Engineer: How does an antibody grip a small, polar surface where arginines and lysines lie among amides and an acidic side chain? Any charge it covers gives up water and needs a suitable partner. The target is a bacterial winged helix-turn-helix domain-containing protein.

Target sequence: MTQKENLISYLKNTGRCISGPQAKARFGIQNLSARMSELRKEGFTVVTGKNKSGNTTYEVTQKSQTRFEKSAR

Starting Fv: VH: QVQLVESGGGVAQPGRSLRLSCAASGFTLSYYAMHWVRQAPGKGLEWVAGINASGIDTYYTDSVKGRFTISRDNSRSTLYLDINSLRAEDTAVYYCARFDEDDDGELHALWGLGTLVTVSS VL: DIQVTQSPSSLSAFVGDRVTITCRASQGVKDFLNWYQQKPGRAPKLLISSATRLQRGVPSRFTASGSGTHFTLTISSLQPEDFATYYCQQEGYNGPWAFGGGTKVDIK

Predicted starting complex, target first:
Amino acid sequence: MTQKENLISYLKNTGRCISGPQAKARFGIQNLSARMSELRKEGFTVVTGKNKSGNTTYEVTQKSQTRFEKSAR
Amino acid sequence: QVQLVESGGGVAQPGRSLRLSCAASGFTLSYYAMHWVRQAPGKGLEWVAGINASGIDTYYTDSVKGRFTISRDNSRSTLYLDINSLRAEDTAVYYCARFDEDDDGELHALWGLGTLVTVSS
Amino acid sequence: DIQVTQSPSSLSAFVGDRVTITCRASQGVKDFLNWYQQKPGRAPKLLISSATRLQRGVPSRFTASGSGTHFTLTISSLQPEDFATYYCQQEGYNGPWAFGGGTKVDIK
Repeated sequence: MTQKENLISYLKNTGRCISGPQAKARFGIQNLSARMSELRKEGFTVVTGKNKSGNTTYEVTQKSQTRFEKSAR
Repeated sequence: QVQLVESGGGVAQPGRSLRLSCAASGFTLSYYAMHWVRQAPGKGLEWVAGINASGIDTYYTDSVKGRFTISRDNSRSTLYLDINSLRAEDTAVYYCARFDEDDDGELHALWGLGTLVTVSS
Repeated sequence: DIQVTQSPSSLSAFVGDRVTITCRASQGVKDFLNWYQQKPGRAPKLLISSATRLQRGVPSRFTASGSGTHFTLTISSLQPEDFATYYCQQEGYNGPWAFGGGTKVDIK
């Protein structure tokens, strides 16, 4: 699985947020915001927030079924 | 000081309902996913339910699906577990917990003190 | 759902012994596996995160290894304060969270 695929699986299944530093450390992802922009274009719902350090965090919803329904056309 | 304090436990008959509350203090609850973990007397830990920081998504272990509801009120810094259709096997100490990975990759586990739920006829 | 299975369920050992606890996941969880210590009447304490990362304040006699489906926690020289139950926990890389059944360590 790619770094991006591993991240998507983690976020959808755990409900955890991810920040840029966490994505780099845990998944080797250098540009998290670009990956999140790609996910939005693919039909995922991406919610932003902040952590205690003030860094932007991202959540990806469990709407993989909704995305699948859209893309199955 | 950072802490979690559960309440709402007690003795209940099978088929009844309880609401457990978890008061968070010393941190901004809305930054974190939150969880409930239970431990039956003399038994191991069992993860029960989780909720993401926004509250949009909820997660449950199979044995509680359809009976338990996790929810949060971030403005009151409180996490809830609504336990319906209680069974004898739900007897346990219920912990609320925060499992947070910081920006350096360190995991921080914060546990409450636990609240005992006893289901007896 | 991903199940995690610990072995042994209990053990007894002398102070100074090397003990090893094993955790197996039913599916690959990469390094999303943690270890906890729990003493009677207390909430669990995190020892190891991300399969191998020793937490601050945890003695260096605790080490852990593994990835994927097979994980170990080792205490290189058992001390009296290490009397506890130890749990592995997968934290949802590939499914909902789950704890192992625990390993009770008794010191003789």

Analyst: All structures and outcomes here are computed, with each effect judged from a predicted interface rather than measured. Numbering is sequential along each chain. HC and LC mark the antibody's heavy and light chains, and unmarked residues belong to the target.

At the start, CDR-H2 meets E59, T61 and Q62, while CDR-H3 reaches R16, R26 and a polar cluster around S19. The light chain lies against the helical face bearing N6 and Y10.

Engineer: What does LC T52S do in CDR-L2?

Analyst: It ranks about level with the starting design and is not kept. Neither side chain makes lasting contact with the target, so losing a methyl group probably matters little.

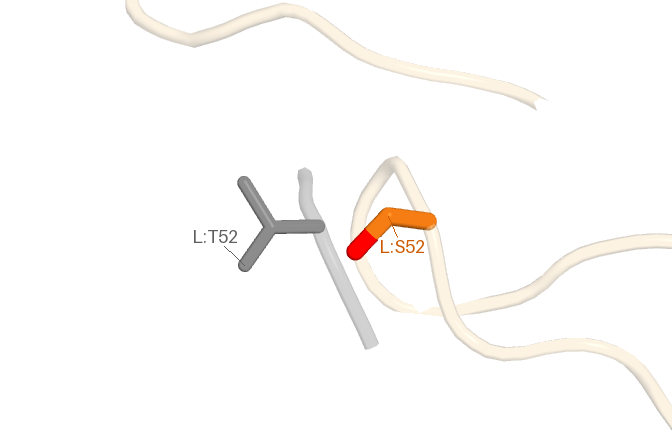
LC T52S is shown with no target residue near enough to draw; close-ups show old side chains in gray, new ones in orange and target residues in blue. Throughout, dashed lines are the polar contacts of just the one model drawn; a bond that most other predictions lack is treated as absent in the text.

Engineer: And HC S54D, in CDR-H2?

Analyst: That variant scores far below the start. The serine hydrogen-bonds to E59 through both side chain and backbone. With aspartate, the complex has no reliable predicted arrangement. A likely cause is that a hydrogen-bond donor becomes a negative charge facing another.

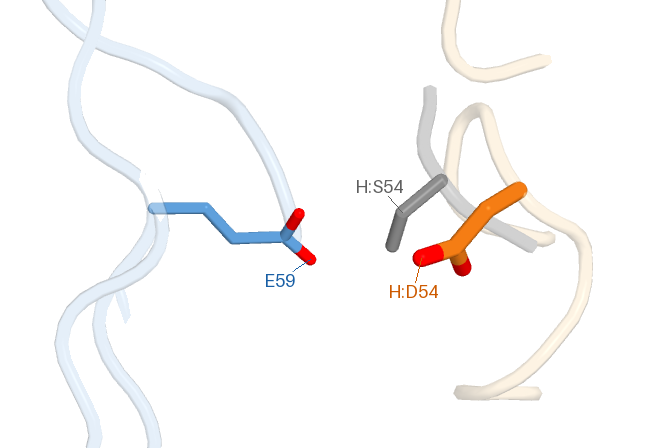
HC S54D is shown with target E59.

Engineer: How about LC Y93E in CDR-L3?

Analyst: The ranking hardly moves, so the start remains the current lead. Tyrosine packs against N6 and hydrogen-bonds to it, with a backbone bond to S9. Glutamate only grazes M1, S9 and N13, but LC K30 gains a hydrogen bond to N6, which may compensate.

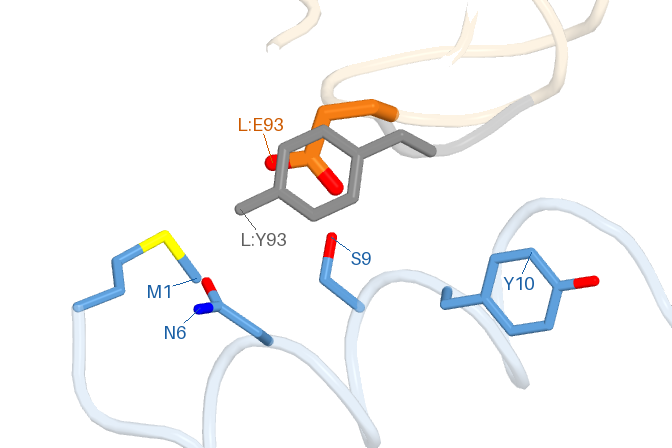
LC Y93E is shown with target M1, N6, S9 and Y10.

Engineer: What about a larger ring in CDR-H1, HC Y31W?

Analyst: It scores much the same and is left behind. Both rings rest against K50, N51 and K52. Aromatic faces suit the long hydrocarbon stems of lysines, and tyrosine seems to offer enough surface already.

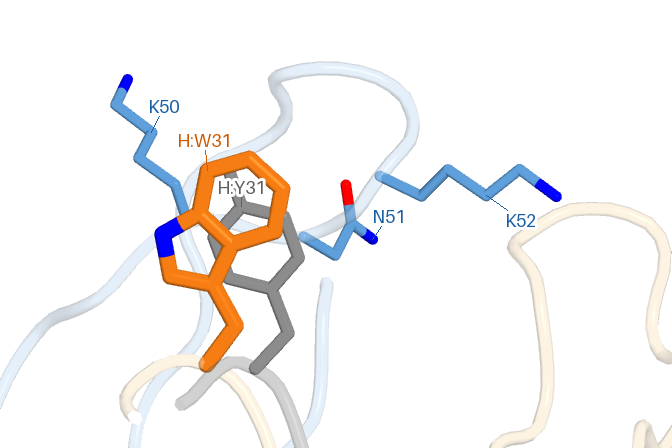
HC Y31W is shown with target K50, N51 and K52.

Engineer: What happens with HC D103L in CDR-H3?

Analyst: It underperforms badly in silico. The aspartate hydrogen-bonds to S19, N51 and N55 and packs against P21. Leucine is similar in size but cannot accept those bonds, which plausibly explains why no dependable binding mode is predicted.

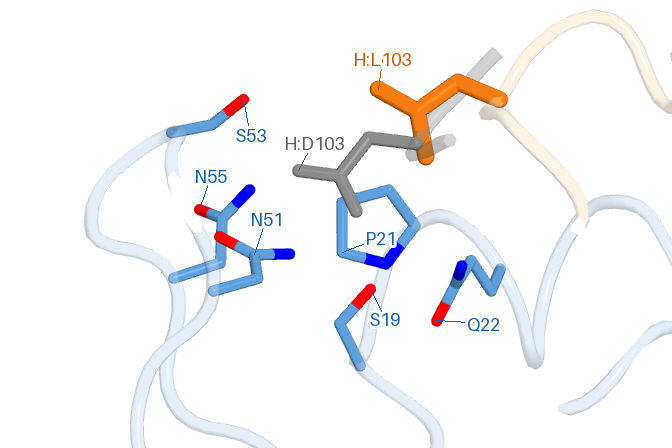
HC D103L is shown with target S19, P21, Q22, N51, S53 and N55.

Engineer: And HC Y32E, in CDR-H1?

Analyst: This ranks worse than the current lead. Tyrosine only brushes K52, and glutamate makes no lasting contact, so no salt bridge appears. So small a contact change hardly explains the drop; the ring may help support the loop.

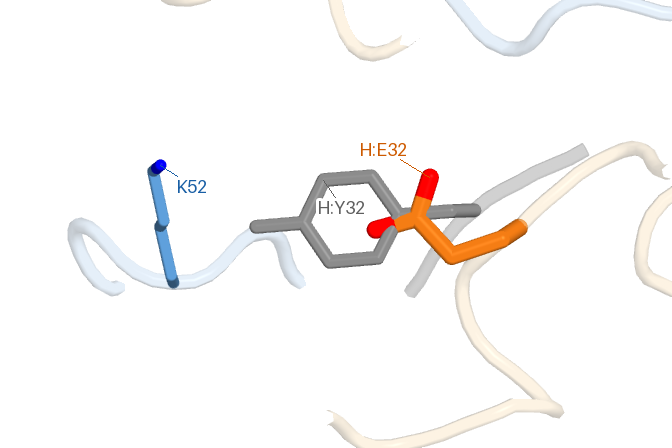
HC Y32E is shown with target K52.

Engineer: What comes of HC I56L in CDR-H2 together with LC K30R/F32Y in CDR-L1?

Analyst: The combination outperforms the start in silico and becomes the current lead. HC L56 packs on T61 as isoleucine does. LC K30 skims N6, whereas the arginine skims R26 and F27. The tyrosine at LC 32 keeps phenylalanine's packing against Y10 and R26, gives up F27 and adds a hydrogen bond to R26.

Meanwhile, HC E101 stops packing on R26, and LC Y93 loses its N6 packing and its backbone bond to S9. The new hydroxyl may help, but no substitution can be credited alone.

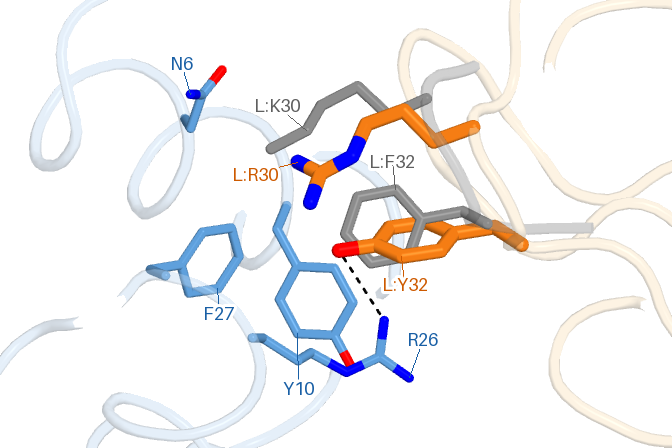
LC F32Y and LC K30R are shown with target N6, Y10, R26 and F27.

Engineer: What does HC A33P do in CDR-H1?

Analyst: It scores above the current lead and replaces it. Alanine lightly touches G15, and proline does the same with G15 and C17. Elsewhere, LC R30 gains a hydrogen bond to N6 and LC Y93 packs on S9, while HC Y59 loses its bond to the K12 backbone and its packing on Q62. Proline restricts the backbone, so it may help by setting the loop's shape.

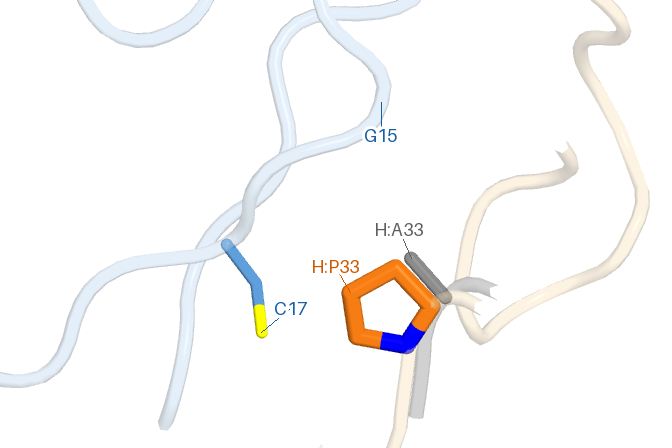
HC A33P is shown with target G15 and C17.

Engineer: And LC P96V, in CDR-L3?

Analyst: The variant ranks better and is carried forward. Neither residue holds a contact with the target, so the effect is presumably indirect, perhaps through a less constrained loop. HC Y59 now packs on Q62 and hydrogen-bonds to it, and HC E101 gains a salt bridge with R16. In exchange, HC N52 leaves G15, HC Y59 leaves N13, and HC A53 loses its backbone bond to E59.

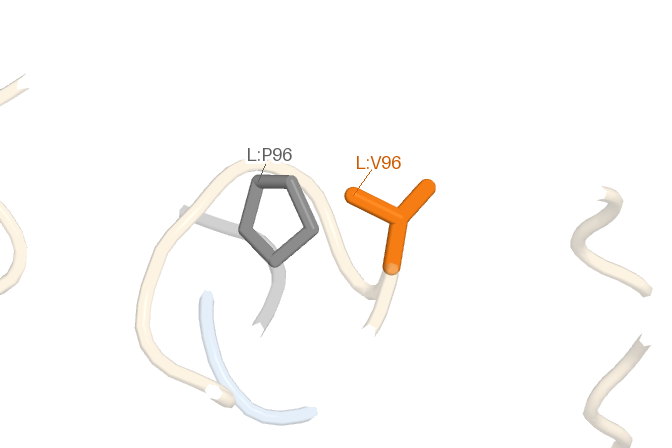
LC P96V is shown with no target residue near enough to draw.

Engineer: How does HC Y31G/Y59F with LC R30L fare?

Analyst: It scores below the current lead. Glycine gives up the ring's packing on K50, N51 and K52 and merely grazes C17. Phenylalanine, lacking the hydroxyl, loses hold of Q62. Leucine only brushes S9, where LC R30 packs on M1 and hydrogen-bonds to N6 and S9. HC D103 also loses a bond to S53. HC A53 regains its bond to E59 and HC S54 packs on V47, apparently too little to compensate. The cost cannot be assigned to one substitution.

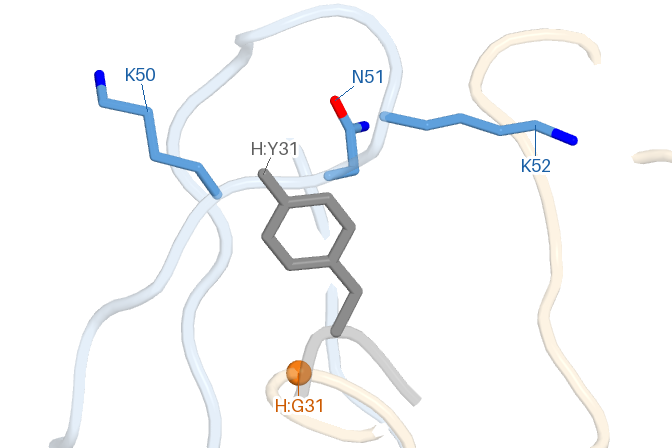
HC Y31G is shown with target K50, N51 and K52.

Engineer: What about LC R53N in CDR-L2?

Analyst: The ranking is essentially unchanged, and the current lead stays. Neither residue engages the target steadily, so this charge appears dispensable.

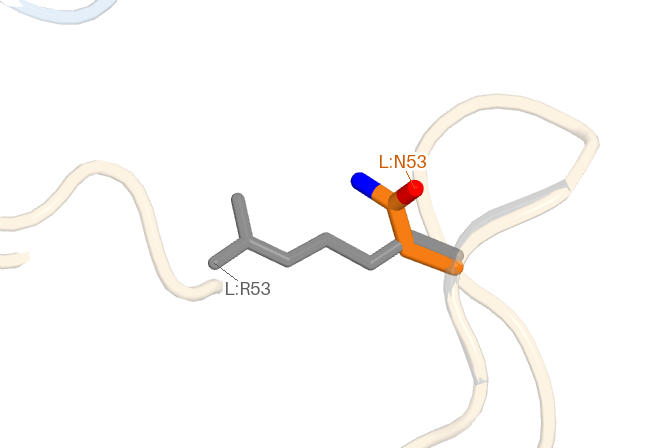
LC R53N is shown with the old binder laid onto the new pose and no target residue near enough to draw.

Engineer: And LC R30L/Y32F/N94K, across CDR-L1 and CDR-L3?

Analyst: It scores on a par with the current lead and is not adopted. Leucine again forfeits the bonds to N6 and S9. Phenylalanine keeps the tyrosine's present packing on Y10 and T14 and adds R26. Lysine retains asparagine's backbone bond to N13 and adds one between the two backbones, as does LC Y93. HC D102 gains a backbone bond to Q22, while HC E101 loses a bond to Q22 and HC D103 loses one to S53.

Since LC R30L is tolerated here, the heavy-chain substitutions look the likelier cause of its earlier variant's decline, though gains here could mask a cost.

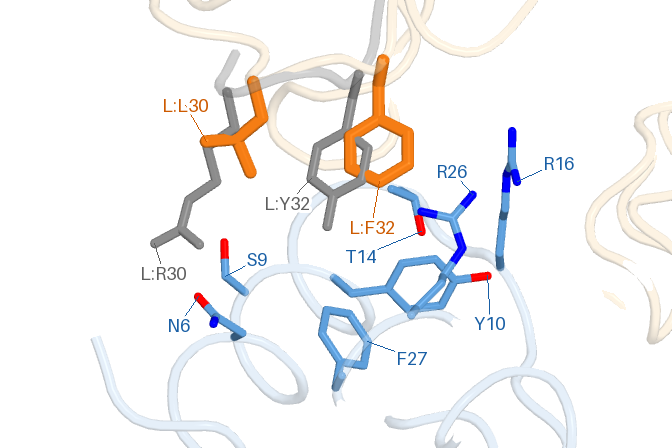
LC Y32F and LC R30L are shown with target N6, S9, Y10, T14, R16, R26 and F27.

Engineer: What follows from HC D57Q/D103S with LC G92S?

Analyst: It ranks far worse. In CDR-H2, glutamine keeps the packing on Q62 but loses aspartate's contact with T61 and its bond to the Q62 backbone. HC S103 abandons P21 and the bonds to S19, N51, S53 and N55, just grazing Q22 and A25. LC 92, in CDR-L3, brushes N13 either way. HC Y59 also lets go of Q62, and HC E101 trades a bond to Q22 for one to Y10.

Serine is polar but short and uncharged. Given the leucine result, losing HC D103 is the main suspect, although this variant does not isolate it.

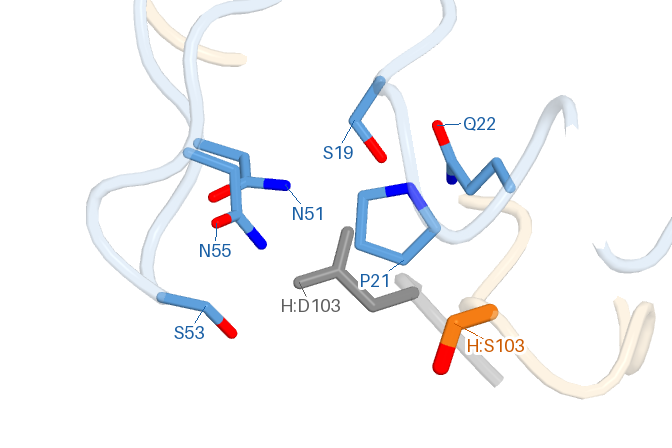
HC D103S is shown with target S19, P21, Q22, N51, S53 and N55.

Engineer: What does HC S54D do on the current lead?

Analyst: It underperforms by a wide margin in silico. Aspartate packs against V47 in place of serine's bonds to E59. HC N52 also leaves E59, and HC Y31 slips off N51 and K52. New contacts appear, including HC A53 with E59 and HC L107 with R16, but seem insufficient. Repulsion from E59 fits the result in both backgrounds.

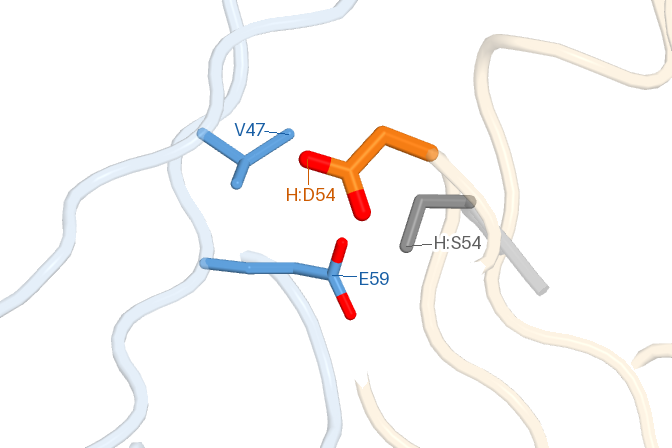
HC S54D is shown with target V47 and E59.

Engineer: And LC S50R, in CDR-L2?

Analyst: It ranks about the same and is not kept. Serine scarcely reaches R26, whereas arginine packs against it, bringing like charges together. Packing and repulsion may cancel. Nearby, HC E101 swaps its backbone bond to Q22 for packing, and the HC D103 backbone bonds to that of Q22.

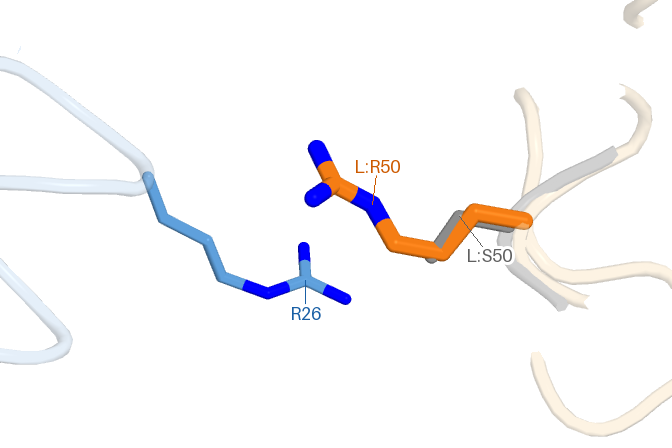
LC S50R is shown with target R26.

Engineer: Which design comes out best overall?

Analyst: The one carrying HC A33P/I56L and LC K30R/F32Y/P96V. It ranks far better than the start, and its interface is predicted with confidence.

Final Fv: VH: QVQLVESGGGVAQPGRSLRLSCAASGFTLSYYPMHWVRQAPGKGLEWVAGINASGLDTYYTDSVKGRFTISRDNSRSTLYLDINSLRAEDTAVYYCARFDEDDDGELHALWGLGTLVTVSS VL: DIQVTQSPSSLSAFVGDRVTITCRASQGVRDYLNWYQQKPGRAPKLLISSATRLQRGVPSRFTASGSGTHFTLTISSLQPEDFATYYCQQEGYNGVWAFGGGTKVDIK

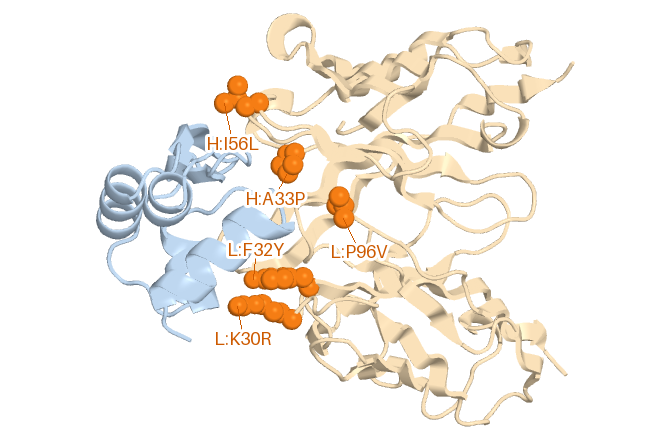
The whole final complex is shown with the target in pale blue, the binder in pale orange and side chains that differ from the start as orange spheres.

Engineer: So what does this target want from a binder?

Analyst: The predictions favor precise polar pairing: aspartate at HC 103 to accept bonds from S19, N51, S53 and N55, and a small neutral donor, serine, at HC 54 facing E59. The modelled interface also pairs acidic HC E101 with R16 and R26, and LC E91 with R16, though neither is varied. HC D57 and HC Y59 hold Q62, but their evidence comes only from combined substitutions.

Aromatic rings suit HC 31, against K50 through K52, and LC 32, against Y10. Proline at HC 33 and valine at LC 96 are favored despite little or no direct contact, probably through loop shape. The CDR-L2 positions tried and LC 93 appear tolerant. The predictions argue against an acid at HC 54, glutamate at HC 32, and giving up the carboxylate at HC 103.